The target was a ubiquitin Mut7-C domain-containing protein from a Deltaproteobacteria bacterium.

Target sequence: MGENKAPLRLILGGKLTTYHPDAKRGAVEVDLETPTRVDSLLKGLGIPVKEARVLMLNHKKAFLNSIVRPGDRLGIFPPELAFNLYVALELAHNDEECAGES

Starting minibinder sequence: SESIFEKLYRMNGGSYEKMAKFLIKSLESNIKEIESFEEMKDLKKLFLKMKNLFEKLIEAVKKGEVKSKKDFKSVMKKHAPDIIKWFKSDN

Predicted structure:
Amino acid sequence: MGENKAPLRLILGGKLTTYHPDAKRGAVEVDLETPTRVDSLLKGLGIPVKEARVLMLNHKKAFLNSIVRPGDRLGIFPPELAFNLYVALELAHNDEECAGES
Amino acid sequence: SESIFEKLYRMNGGSYEKMAKFLIKSLESNIKEIESFEEMKDLKKLFLKMKNLFEKLIEAVKKGEVKSKKDFKSVMKKHAPDIIKWFKSDN
Repeated sequence: MGENKAPLRLILGGKLTTYHPDAKRGAVEVDLETPTRVDSLLKGLGIPVKEARVLMLNHKKAFLNSIVRPGDRLGIFPPELAFNLYVALELAHNDEECAGES
Repeated sequence: SESIFEKLYRMNGGSYEKMAKFLIKSLESNIKEIESFEEMKDLKKLFLKMKNLFEKLIEAVKKGEVKSKKDFKSVMKKHAPDIIKWFKSDN
């Protein structure tokens, strides 16, 4: 038996708990064989990309093109749960620091 | 196009105090949803810092110190510069 595999630990916030039968009870374990993009994982779970507004991978902010590996911890949160994060992001934007030199 | 900040301000009757109170209640709900997940400990810490920030914002609004989005940002920079740092990323 392959009990030495480190599964992905997945947290689904808010309405996203409807996409996994055990998600309301806590973190759920998802088998991963290989490193996988977040957007590919969402597709496999049936989660529309537009509903996955905040991604947290191993305590850090993550993106749709981030790679998830066996043993990782991934949190996925919908727009209504991410709402305050978006407000904080807009307020944190400093035009002076992001003058757009590119 | 209307930013999320401007939309929230309008939805709260043009009141920064009501907007901040709404955001605090939303944060309390978010914290309850994630507080049992040890994997989300850092996100919980961020939400708690944001709640404290919005409590400071309410105090500033009541003192007449917040009359614009720029004032709102100034309170954030003063009381929670680490929240700003958390959102700075190279994406």

All structures and effects described here were computed by a model, and none was measured.

## Trial 1: Asn30 and Phe47

Changing binder Asn30 to Ile in helix 2 and Phe47 to Ile in helix 3 was predicted to be deleterious. Neither version could be placed reliably on the target, so contacts offered no explanation. The starting design remained the reference, the best design so far.

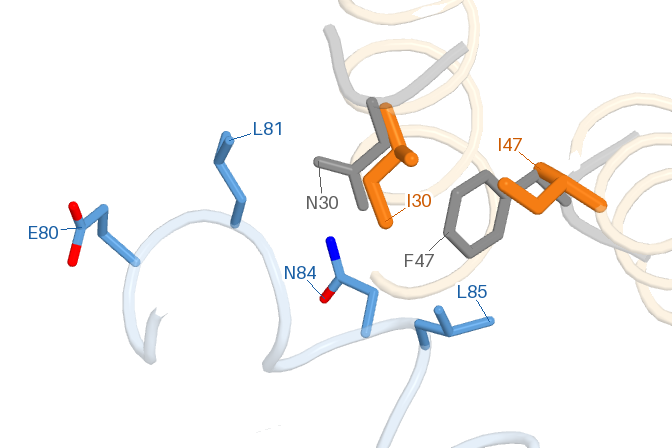
Asn30 to Ile and Phe47 to Ile near target Glu80, Leu81, Asn84 and Leu85, with old side chains gray, new ones orange and target residues blue. These views use one predicted model apiece and draw its polar contacts as dashes; the text follows the consensus of the predictions, so the two can differ.

## Trial 2: Glu39 and Asn91

Two loop substitutions, Glu39 to Pro and Asn91 to Gln, were predicted to stabilize the complex greatly. A credible binding mode emerged, with Pro39 against target Lys24, Arg25 and Gly26, and Gln91 grazing target Arg73. Proline may have stiffened its loop in a useful shape, although the two effects could not be separated. This design became the reference.

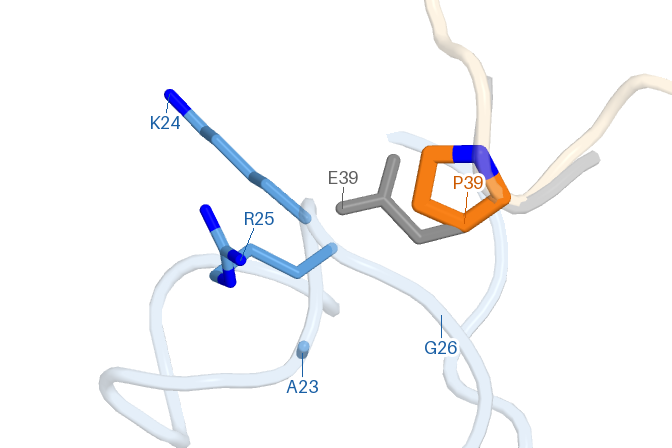
Glu39 to Pro beside target Lys24, Arg25 and Gly26, with the old binder laid onto the new pose.

## Trial 3: Leu27 and Lys73

Leu27 to Asn in helix 2, with Lys73 to Thr in helix 4, was predicted to be strongly deleterious. Leu27 had rested against target Asn84. Asn27 hydrogen-bonded to it instead, but binder Ser26 and Asn30 lost hydrogen bonds to that same residue, plausibly a poor exchange. Thr73 also gave up a faint contact with target Glu101. The reference stood.

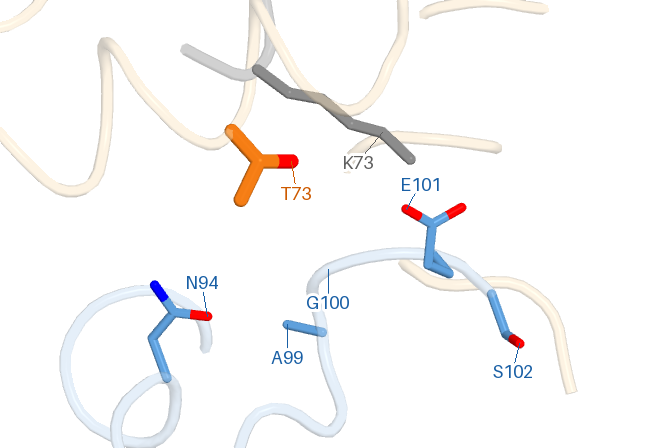
Lys73 to Thr near target Asn94 and Glu101.

## Trial 4: Ile34 and Pro39

The predicted effect of Ile34 to Met in helix 2 and Pro39 to Arg was neutral. Met34 lost isoleucine's contact with target Leu81. Arg39 kept target Lys24 and hydrogen-bonded to target Thr17, but left target Arg25 and Gly26. Gains and losses may have cancelled, and neither substitution was kept.

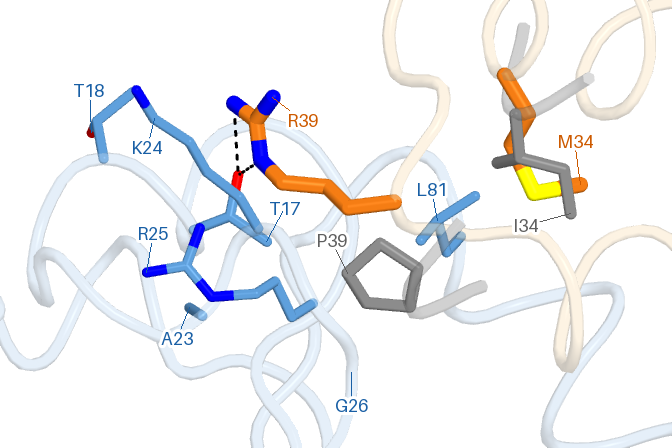
Pro39 to Arg and Ile34 to Met with target Thr17, Lys24 and Leu81.

## Trial 5: Asn30 and Leu53

Combining Asn30 to Lys with Leu53 to Phe in helix 3 was predicted to destabilize the complex severely. Asn30 had touched target Leu81 and hydrogen-bonded to target Asn84 and the target Glu80 backbone, while Leu53 had met target Leu91. The rejected variant had no dependable placement. A long, charged lysine seemed a poor substitute for that compact amide, though the bulkier Phe53 could also have contributed.

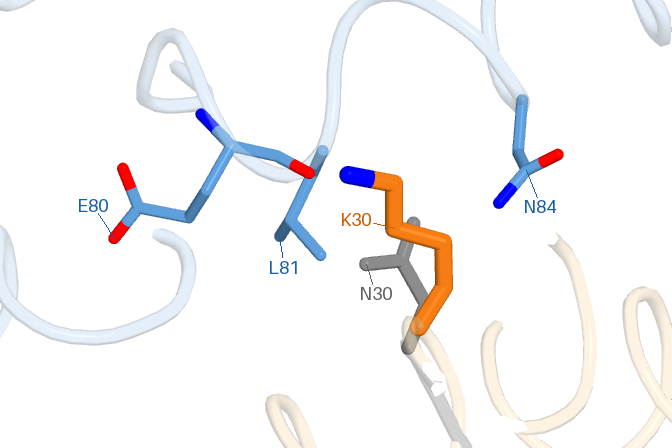
Asn30 to Lys near target Glu80, Leu81 and Asn84, with the variant laid onto the earlier pose.

## Trial 6: Leu8 and Leu27

Leu8 to Met in helix 1, together with Leu27 to Pro, was predicted to be highly deleterious. The leucines had contacted target Phe83 and Asn84, respectively, and without them the binding mode became uncertain. Proline cannot donate the backbone hydrogen bond a helix needs, so distortion of helix 2 was a likely cause. Both were discarded.

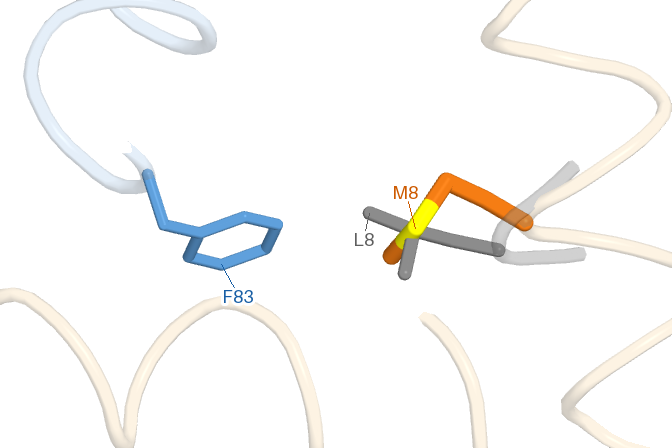
Leu8 to Met beside target Phe83, with the variant laid onto the earlier pose.

## Trial 7: Phe5 and Leu8

In helix 1, Phe5 to Leu and Leu8 to Thr were together predicted to be beneficial. Leu5 kept phenylalanine's contacts with target Glu90 and Leu91 and lost target Val87, while Thr8 only brushed target Phe83. Binder Ser3 and the backbones of Ile4 and Leu5 now hydrogen-bonded to target Glu90, and binder Phe54 reached target Leu91.

The smaller side chains may have let the start of the helix, where backbone NH groups are free, approach the glutamate. Both entered the reference.

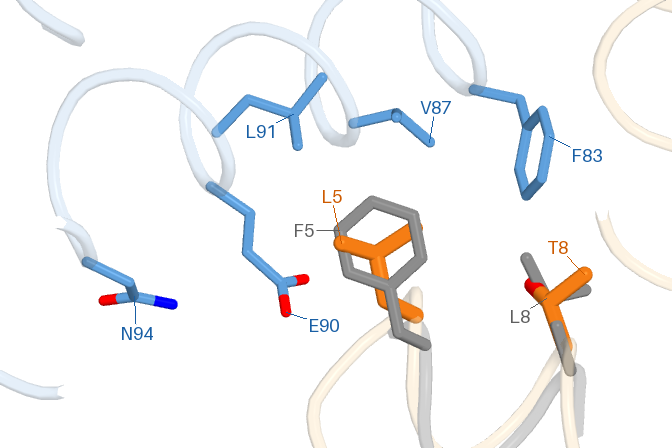
Phe5 to Leu and Leu8 to Thr with target Phe83, Val87, Glu90 and Leu91.

## Trial 8: Ile4 and Met50

Ile4 to Leu in helix 1 and Met50 to Thr in helix 3 were predicted to destabilize the complex. Leu4 preserved isoleucine's contacts with target Phe83, Tyr86, Val87 and Glu90. Met50 had lain across target Val87, Ala88 and Leu91, which the short, polar threonine hardly reached, making it the likelier culprit. The reference was unchanged.

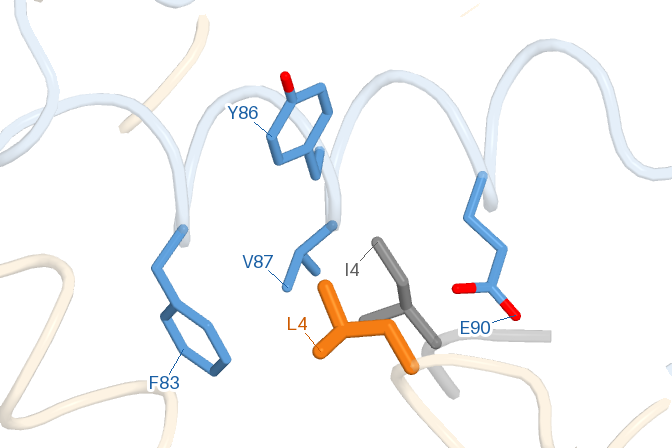
Ile4 to Leu against target Phe83, Tyr86, Val87 and Glu90.

## Trial 9: Asn30 and Met50

A deleterious effect was predicted for Asn30 to Asp with Met50 to Leu. Asp30 retained target Leu81 and Asn84 but lost the hydrogen bond to the target Glu80 backbone. Leu50 kept only target Ala88, and binder Phe54 and Ile83 parted from target Leu91. Branched leucine may have lacked methionine's reach, but either substitution could have been responsible. Neither was adopted.

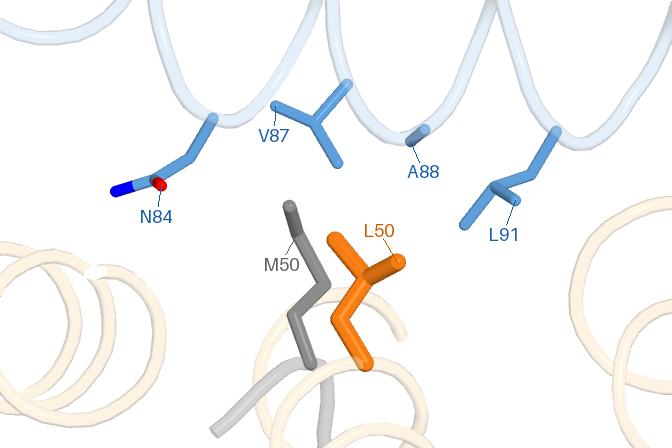
Met50 to Leu near target Val87, Ala88 and Leu91.

## Trial 10: Met50

On its own, Met50 to Thr was predicted to destabilize the complex markedly. Contact with target Val87, Ala88 and Leu91 again became marginal, and new contacts from binder Leu53 and Lys77 did not compensate. This nonpolar patch apparently needed a long hydrophobic side chain, and Met50 stayed.

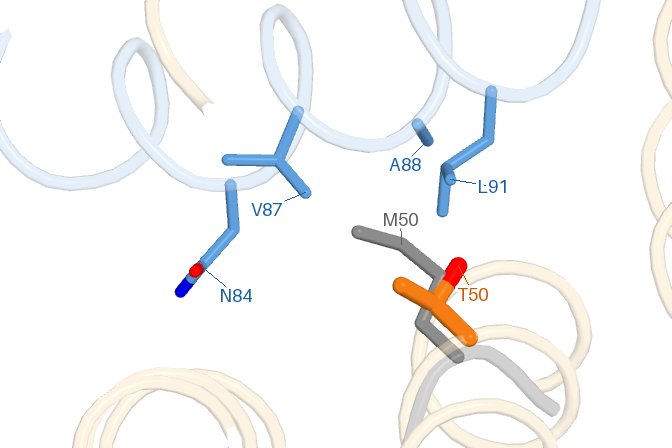
Met50 to Thr facing target Val87, Ala88 and Leu91.

## Trial 11: Leu5 and Lys70

Reverting Leu5 to Phe, alongside Lys70 to Gln in helix 4, was predicted to be deleterious. Phe5 regained target Val87 but lost the backbone hydrogen bond to target Glu90, and binder Met50 and Phe54 lost target Leu91. Position 70 made no lasting target contact in either form, which suggested that the ring was crowding the interface. The reference held.

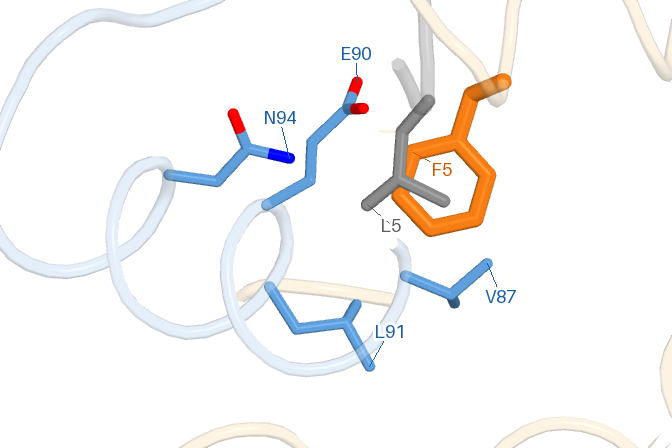
Leu5 to Phe beside target Val87, Glu90 and Leu91.

## Trial 12: Thr8 and Glu33

Thr8 to Val, paired with Glu33 to Ile in helix 2, was predicted to destabilize the complex. Val8 and Ile33 firmed up weak contacts with target Phe83 and Glu80, respectively, and binder Asp90 formed a salt bridge with target Arg73. However, binder Ile34 lost target Leu81, and Gln91 lost target Arg73. These mixed changes did not clearly explain the result, and the pair was dropped.

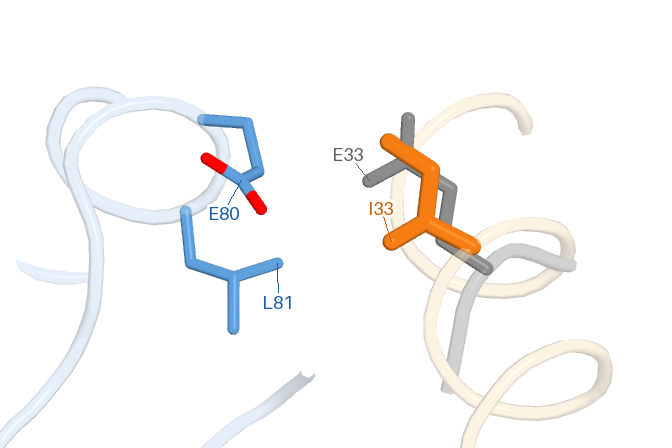
Glu33 to Ile near target Glu80 and Leu81.

## Trial 13: Asn30 and Ile83

The prediction for Asn30 to Asp, with Ile83 to Val in helix 4, was deleterious. Asp30 again lost the bond to the target Glu80 backbone, probably because a carboxylate cannot donate a hydrogen bond as an amide does. Val83 still touched target Leu91, but binder Leu5 and Phe54 no longer did, so the cost may have been shared. The reference remained in place.

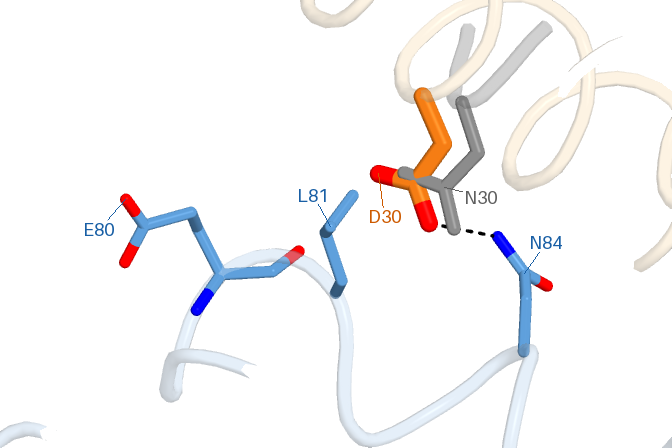
Asn30 to Asp with target Glu80, Leu81 and Asn84.

## Trial 14: Pro39 and Phe47

Pro39 to Met and Phe47 to Gln were predicted to destabilize the complex greatly. Residue 39 moved from target Lys24 and Gly26 to target Ile11 and Arg73. Gln47 hydrogen-bonded to target Asn84 but lost the ring's packing against that residue and target Leu85. Binder Asn30 and Ile34 also left target Leu81, suggesting a broader shift. Neither substitution was carried forward.

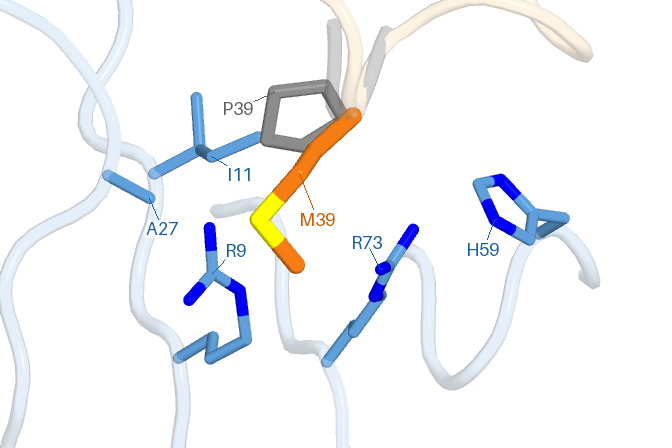
Pro39 to Met near target Ile11 and Arg73, with the old binder laid onto the new pose.

## Trial 15: Pro39

Pro39 to Ala was predicted to stabilize the complex. Proline had leaned on target Lys24 and Gly26. Alanine kept the glycine contact and formed a backbone-to-backbone hydrogen bond with target Lys24, plausibly using the NH that proline lacks. This variant became the reference.

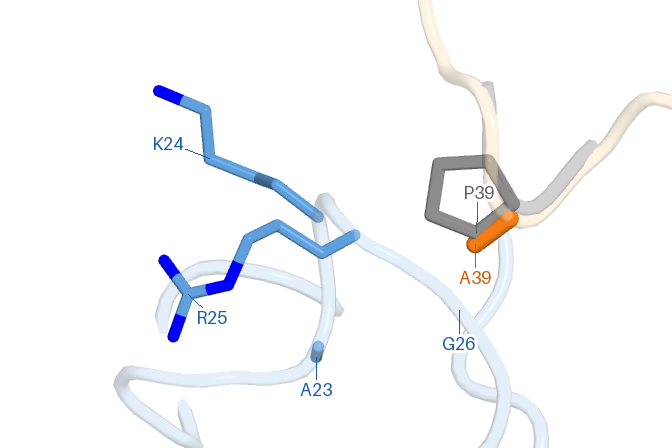
Pro39 to Ala beside target Lys24 and Gly26.

## Trial 16: Met40

Changing the loop residue Met40 to Val was predicted to be deleterious. Methionine had nestled against target Gly13 and Phe77, whereas valine only skimmed them and target Ile11 and Leu12. Valine was probably too short to fill the site, so Met40 was retained.

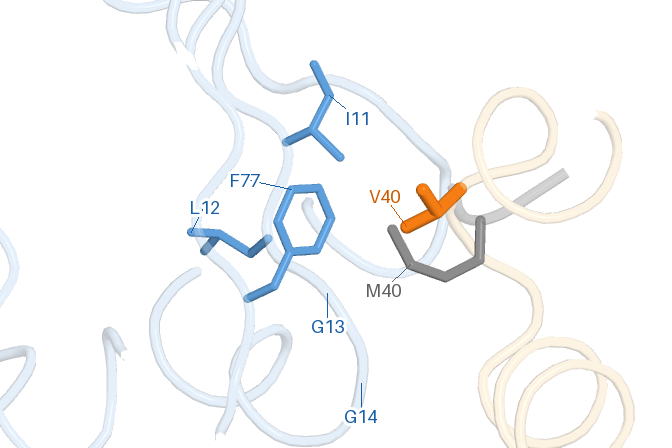
Met40 to Val near target Ile11, Leu12, Gly13 and Phe77.

## Trial 17: Asp42

Asp42 to Asn in helix 3 was predicted to be neutral. A faint contact with target Arg73 gave way to an equally faint one with target His59. The charge seemed to matter little at this peripheral position, and the reference kept Asp42.

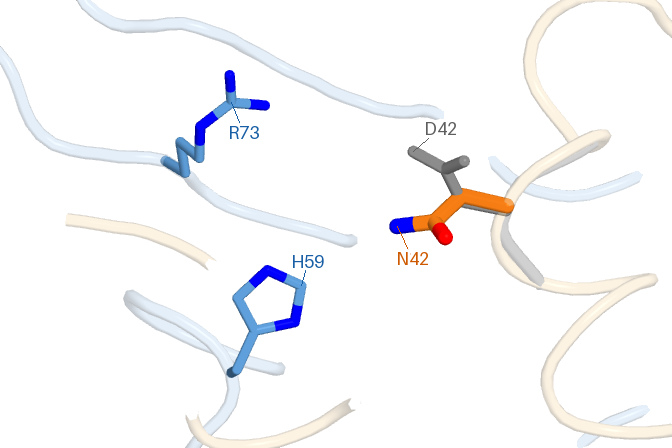
Asp42 to Asn near target His59 and Arg73.

## Trial 18: Met76

For Met76 to Trp in helix 4, the predicted effect was neutral. Methionine had scarcely reached target Leu91. Tryptophan covered target Glu90, Leu91 and Asn94 and hydrogen-bonded to the target Leu91 backbone, while binder Phe37 lost target Lys24. The added contacts brought no net predicted gain, and the substitution was not kept.

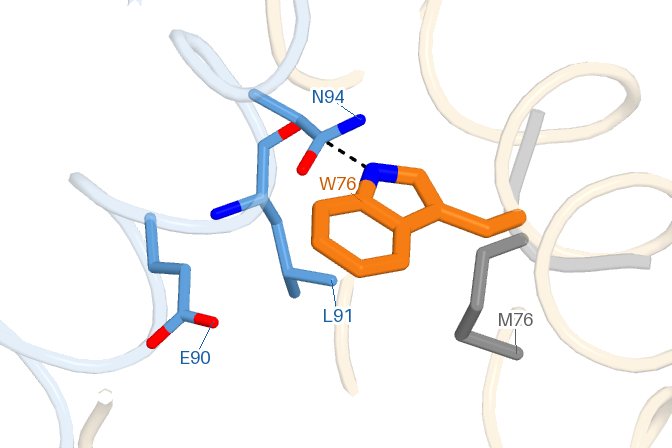
Met76 to Trp against target Glu90, Leu91 and Asn94.

## Trial 19: Ile4 and Met50

Retested on the reference carrying Ala39, Ile4 to Leu with Met50 to Thr was again predicted to be deleterious. Leu4 kept the backbone hydrogen bond to target Glu90 but lost packing against it. Thr50 left target Val87, Ala88 and Leu91 thinly covered, probably the main cost given trial 10. The reference stood.

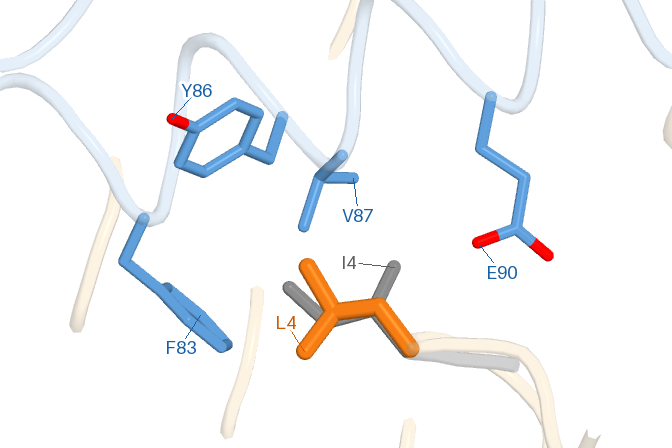
Ile4 to Leu with target Phe83, Tyr86, Val87 and Glu90.

## What the predictions favored

The best design came from trial 15 and carried Phe5 to Leu, Leu8 to Thr, Glu39 to Ala and Asn91 to Gln. Its complex was confidently modelled and predicted to be far more stable than the starting one.

Final sequence: SESILEKTYRMNGGSYEKMAKFLIKSLESNIKEIESFEAMKDLKKLFLKMKNLFEKLIEAVKKGEVKSKKDFKSVMKKHAPDIIKWFKSDQ

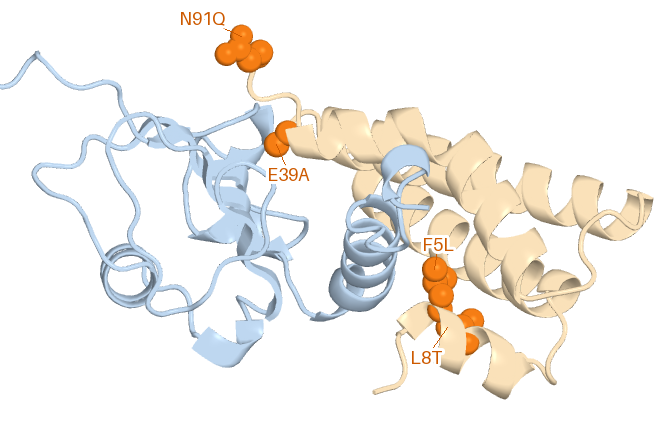
The final complex, with the target pale blue, the binder pale orange and side chains that differ from the start as orange spheres.

The predictions favored hydrophobic coverage of the target helix spanning Phe83 to Ala92. Binder Ile4, Phe22 and Leu23 covered target Phe83, and binder Phe47 met target Asn84 and Leu85. Binder Leu5, Met50, Phe54 and Ile83 surrounded target Leu91, while binder Phe87 reached target Met56, Ala88, Leu89 and Ala92. Methionine's length was preferred at binder position 50, and at position 40 against target Gly13 and Phe77.

The favored polar contacts were binder Ser3 and the backbones of Ile4 and Leu5 with target Glu90, binder Ser26 and Asn30 with target Asn84, the Asn30 amide with the target Glu80 backbone, and binder Ala39 with the target Lys24 backbone.

The clearest changes to avoid were Met40 to Val and Met50 to Thr. Paired substitutions argued less directly against an aromatic ring at binder position 5, a charge at 30, and the loss of Leu27 or Phe47. Extra contacts alone did not ensure a better prediction, and the favored design kept its hydrophobic packing and hydrogen bonds together.